# A two-helix minibinder against barstar

The starting design was a 64-residue minibinder, two helices joined by a loop, lying across a helix and a neighbouring strand of barstar (barnase inhibitor) from Allokutzneria. All structures and binding outcomes here were computed, and none was measured.

Target sequence: MGAEPVNFDVGVKIVPNECLDAVAGEAVRRGCAVYVVPRAEGVGRHEFFRAVDRVIRLVPPIVGGRSWDAFADSLWEGITLLEHERIVIIWPDSSAVGDERDLALAILDDVARAVGDGKRVSVFVSTGNA

Starting binder: NELEKKEKILEILEKIFEIIVEEMEEHLKENPGDSDALNKYLIILNKLMKKINEIKKEIEELQQ

Predicted structure:
């Protein structure tokens, strides 16, 4: 009996935390480049931007660290510069941004859909339990 | 010859890729949710995937 099929359509998908290891494995076997957002060092948007920057270089870097619009632009450029056509981003603990979780999800979805010209970006998000 | 050399390199890279994926999946079975280890494997796999695709393109060009 096989696991549920993983959907790699463009955009943000919310999945149970226990599915993320399987998502990573399936993505790699499909030839996707996979980036896992590490555990943030603290709570809030600034710490989330830093966590993303560790695995996908934000271009330009976020100075001051307060604008979601600046983050979106820098992430869009960072993804554009990656030398892969199929990209999977995994965000295991979205609760770390607190009250701004829904905004972060909307921005990630907007960026994933805005990256064009031969790139397909899927983002898998969980709330995390640790 | 050049084509044969590249085909051998590709075969080796694909075997290494599969070994690393299997080790990653085995580690995650024993340590579910270990994002730090996962990231270490993924750094290697992303780079290896790029090299594999480059060699495939070079082989294709030599066969024209």

The binder's first helix faced the target's helix, with F17 against V28, L28 against D21, and V21, E18 and E25 around R29. The loop backbone at G33 hydrogen-bonded to target D21. The second helix followed the strand: binder N39 and N46 hydrogen-bonded to the backbone of target V36 and V34, while L38, L42, L45 and M49 supplied nonpolar contact. Farther along, binder K50 paired with target E83.

## F17→M

With F17→M, the binder was predicted to lose affinity. The phenylalanine had rested against target V28, which methionine only grazed. A broad, rigid ring probably covers this valine better than a slender, flexible chain, and F17 stayed.

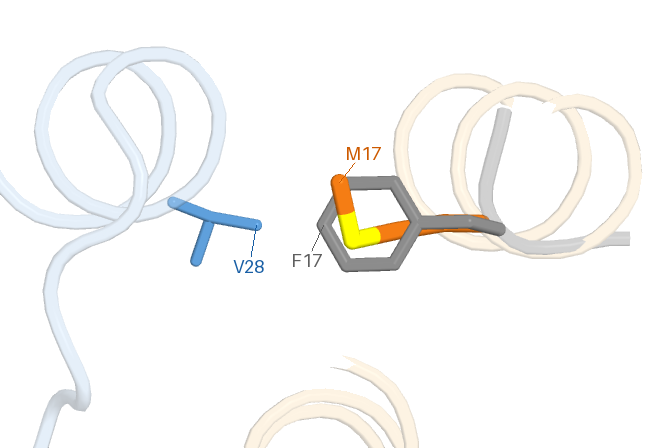
F17→M beside target V28, with the old side chain in gray, the new one in orange and target residues in blue. Each close-up shows one of several predicted models, with close polar atoms joined by dashes; the text counts only contacts that most of the models share.

## F17→S

Following F17→S, the target was expected to be bound less well than by the starting design. Small, polar serine kept no lasting contact with the target. Binder V21 picked up target V28, but binder M49 lost target C32. As with methionine, the likely cost was the loss of the ring's cover over V28.

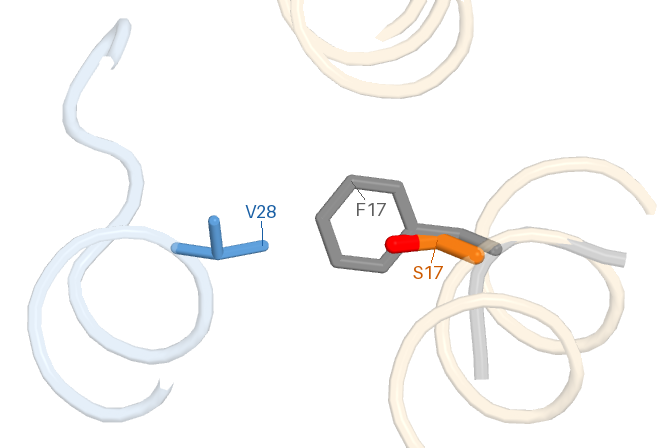
F17→S beside target V28.

## V21→F

When introduced into the binder, V21→F had little effect on predicted binding. Valine had touched target R29, and the larger ring reached G25 and V28 as well, while binder E18 lost its salt bridge to R29. Gain and loss may have cancelled, or neither mattered much. Valine was retained.

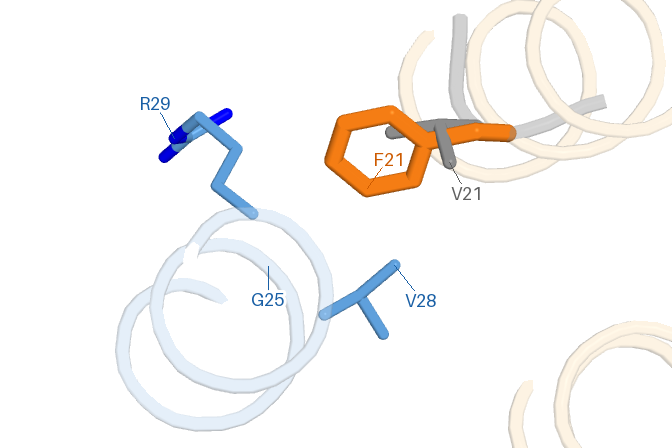
V21→F with target G25, V28 and R29.

## F17→V, S35→I, N39→Y and N46→F

The mutant combining F17→V, S35→I, N39→Y and N46→F was about level with the starting design in modelled binding. The binder shifted on the target. Its I35 met target P92 and G128, Y39 lay against P38, R39 and P92 and hydrogen-bonded to the D93 backbone, and F46 contacted Y35 and V55.

In exchange, the hydrogen bonds from both asparagines and from binder G33 disappeared, as did the E18 salt bridge, and V17 hardly reached target V28. This different arrangement brought no net gain and was not kept.

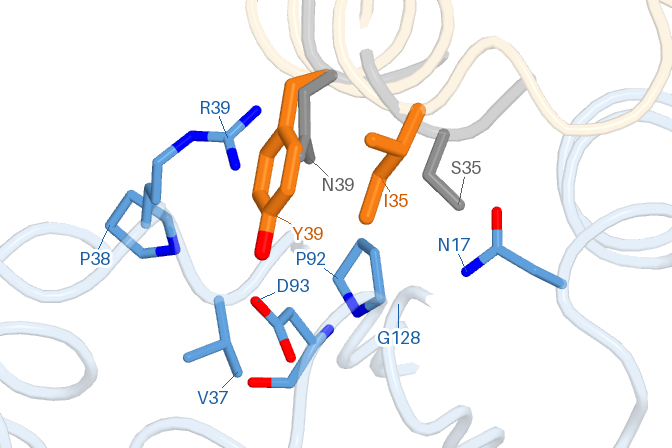
N39→Y and S35→I near target P38, R39, P92, D93 and G128, with the old binder laid onto the new pose.

## L28→E

For L28→E, the affinity prediction pointed down. Glutamate still touched target D21, as leucine had, but it brought one negative charge close to another. Repulsion is the natural inference, and leucine stayed.

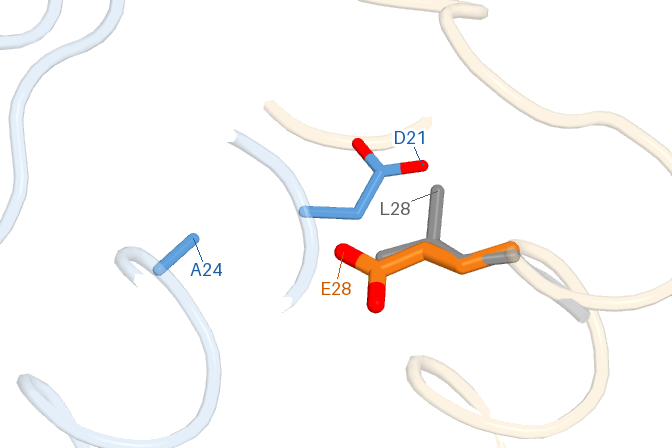
L28→E with target D21 and A24.

## E18→G, L28→E, N46→A and K50→H

With E18→G, L28→E, N46→A and K50→H together, predicted affinity fell sharply, and the binder could not be placed reliably. The mutant removed the side chains that had paired with target R29 and E83 and bonded to the V34 backbone. It also repeated the unfavorable L28→E and put a helix-weakening glycine in the first helix. Blame could not be apportioned, and the set was dropped.

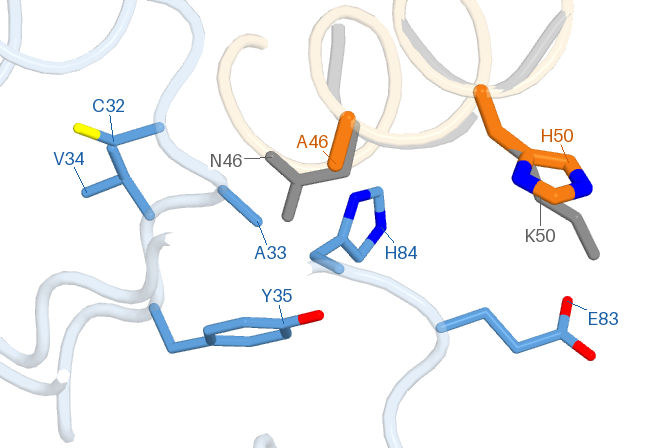
N46→A and K50→H near target A33, V34, E83 and H84, with the mutant laid onto the earlier design's pose.

## F17→V, L28→K, N39→W and M49→I

Following F17→V, L28→K, N39→W and M49→I, the target was predicted to be bound far less well, and this set was dropped too. The original residues had touched target V28, D21, V36, G31 and C32, spanning much of the site. Lysine might have been expected to suit D21, but with no trustworthy placement of the mutant, the new side chains could not be judged individually.

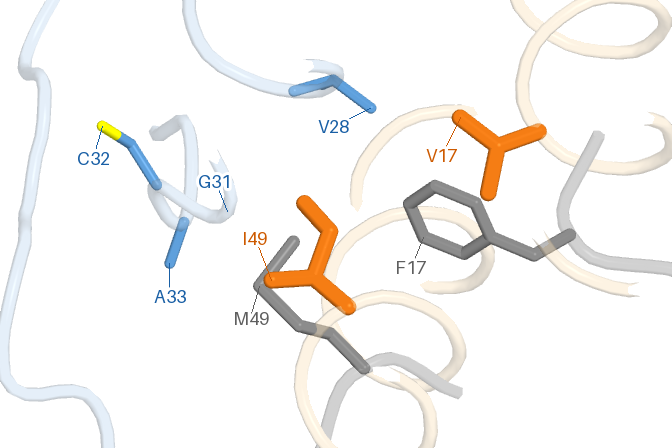
M49→I and F17→V with target V28, G31, C32 and A33.

## E26→A, N39→G, K50→A and E60→A

Introduced together, E26→A, N39→G, K50→A and E60→A left computed binding essentially unchanged. Binder positions 26 and 60 had no lasting target contact before or after. G39 gave up the hydrogen bond to target V36, and A50 still touched target E83 but could not form a salt bridge. Neither polar interaction appeared indispensable, although compensation among the replacements was possible. The starting design remained the best so far.

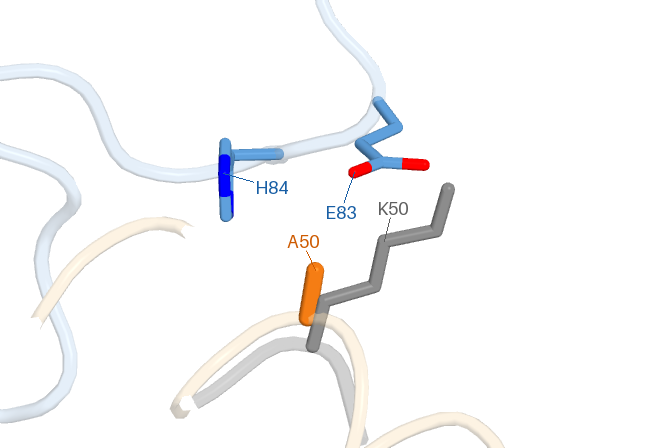
K50→A beside target E83 and H84.

## L42→V

The L42→V mutant, set against the starting design, came out ahead in predicted binding. Valine contacted target V34 just as leucine had, and binder V21 gained contact with target V28. The shorter side chain may have let the helices settle more snugly, though the contacts alone did not establish why it helped. V42 was carried forward.

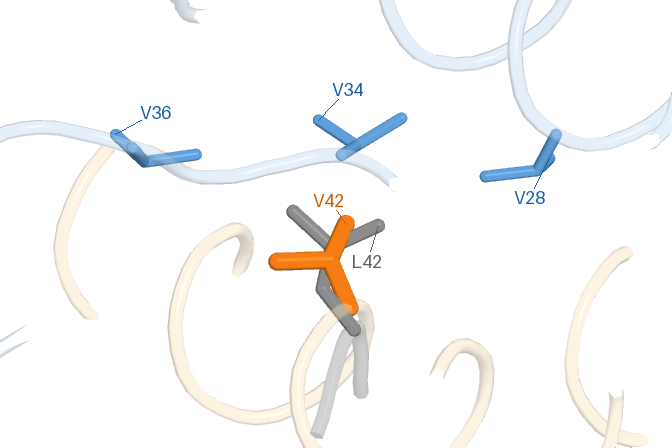
L42→V with target V28, V34 and V36.

## M49→L

For M49→L, the affinity prediction pointed up from the best design so far. Methionine had touched target G31 and C32, and leucine kept both while adding A33 and H84. Its branched, less flexible side chain probably fitted better where these loops meet the strand. L49 joined V42.

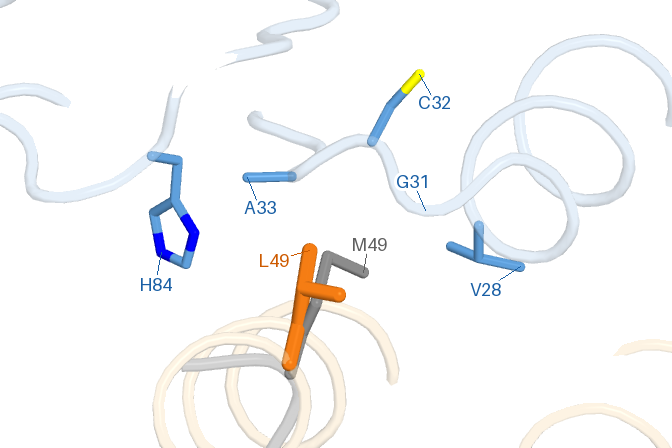
M49→L with target G31, C32, A33 and H84.

## E25→M

With E25→M, affinity was expected to hold steady. The binder traded a salt bridge to target R29 for contact with target G25. An exposed ion pair often contributes little because water competes for both charges, which may explain the even exchange. E25 stayed.

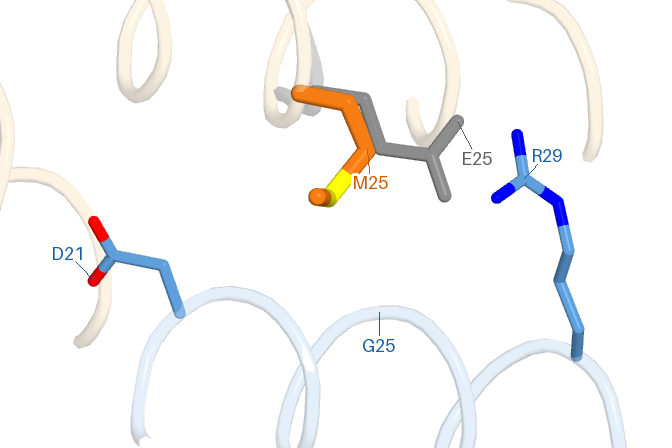
E25→M with target D21, G25 and R29.

## S35→R, N39→R, K50→A and E54→R

Following S35→R, N39→R, K50→A and E54→R, the target was predicted to be bound better than by the best design so far. Serine 35 had only brushed target P92, whereas arginine lay against L20 and P92, hydrogen-bonded to the side chain and backbone of N17, and formed a salt bridge with D21. Binder R39 preserved the hydrogen bond to the target's V36 backbone and added contact with P38.

At the other end, A50 surrendered the salt bridge to target E83, but R54 took it over, replacing a glutamate that had sat near that like charge. Binder N46 also gained a backbone hydrogen bond to target H84. Better charge matching and longer reach plausibly helped, but no replacement could be credited alone. All four were carried forward.

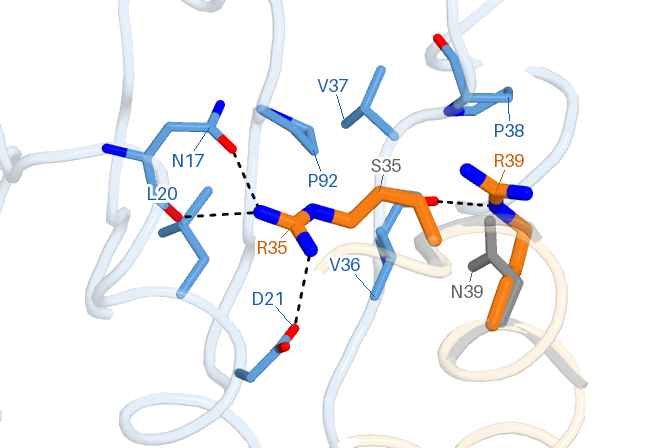
N39→R and S35→R with target N17, L20, D21, V36, P38 and P92.

## N46→S

When introduced into this design, N46→S impaired modelled binding. Serine kept the contact with target A33 and the hydrogen bonds to V34 and H84, and binder R39 even gained target V55. The contacts therefore did not explain the loss, and asparagine was retained.

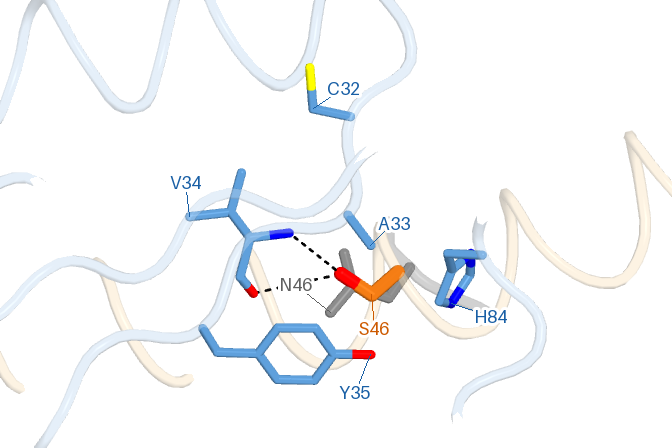
N46→S with target A33, V34 and H84.

## E18→L

The E18→L mutant could not be told apart from the best design so far in predicted binding. Leucine lost the salt bridge and only skimmed target R29, suggesting that this ion pair contributed little. The replacement was not kept.

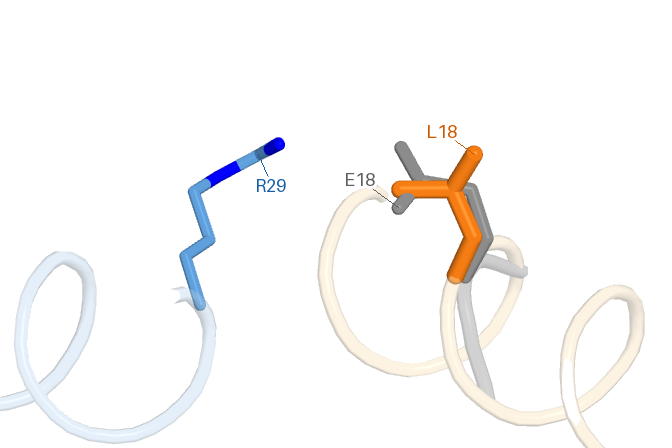
E18→L beside target R29.

## L38→H

For L38→H, the affinity prediction pointed steeply down. Leucine had lain between target A24 on the helix and V36 on the strand. Histidine kept A24 and touched D21 but lost V36. A flat, polar ring was probably a poor substitute in this nonpolar spot, and L38 stayed.

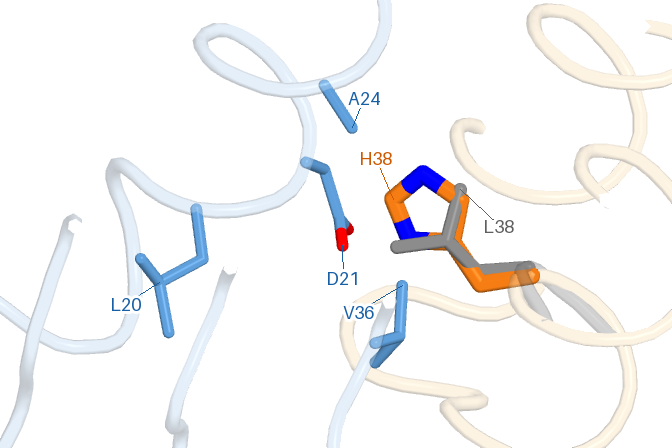
L38→H with target L20, D21, A24 and V36.

## E18→I

With E18→I, affinity was predicted to stay about the same. Isoleucine had no lasting target contact, so the salt bridge to target R29 again seemed dispensable. E18 remained.

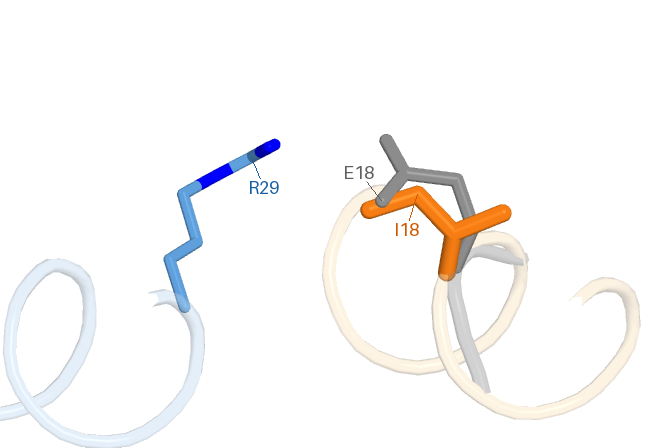
E18→I beside target R29.

## The final design

The best design overall carried S35→R, N39→R, L42→V, M49→L, K50→A and E54→R, all in the second helix. It was predicted to bind far better than the starting design, with a confidently modelled interface.

Final binder: NELEKKEKILEILEKIFEIIVEEMEEHLKENPGDRDALRKYVIILNKLLAKINRIKKEIEELQQ

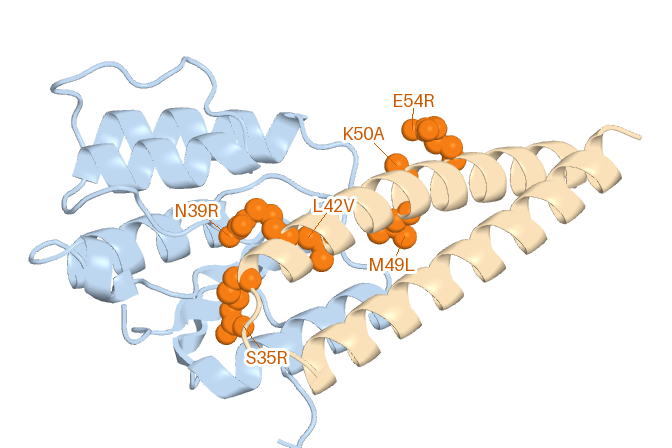
The whole final complex, with the target in pale blue, the binder in pale orange and side chains that differ from the start as orange spheres.

## What this target wants from a binder

The predictions favor a well-fitted nonpolar core. On the binder, that means phenylalanine at 17 over target V28, leucine at 38 between A24 and V36, a compact valine at 42 against V34, and leucine at 49 beside G31, C32 and H84. Binder L45 also contacted V28 but was never varied. At 46, along the target's strand backbone, asparagine is preferred to serine.

Around that core, the predictions favor arginines at binder 35, 39 and 54, facing target D21, the V36 backbone and E83 respectively, although they were tested only as a group with A50. The binder's salt bridges to target R29, from 18 and 25, could each be given up at little predicted cost, and extra bulk at 21 brought no gain. The changes to avoid are losing the ring at 17, placing histidine at 38, and putting an acid at 28 beside target D21.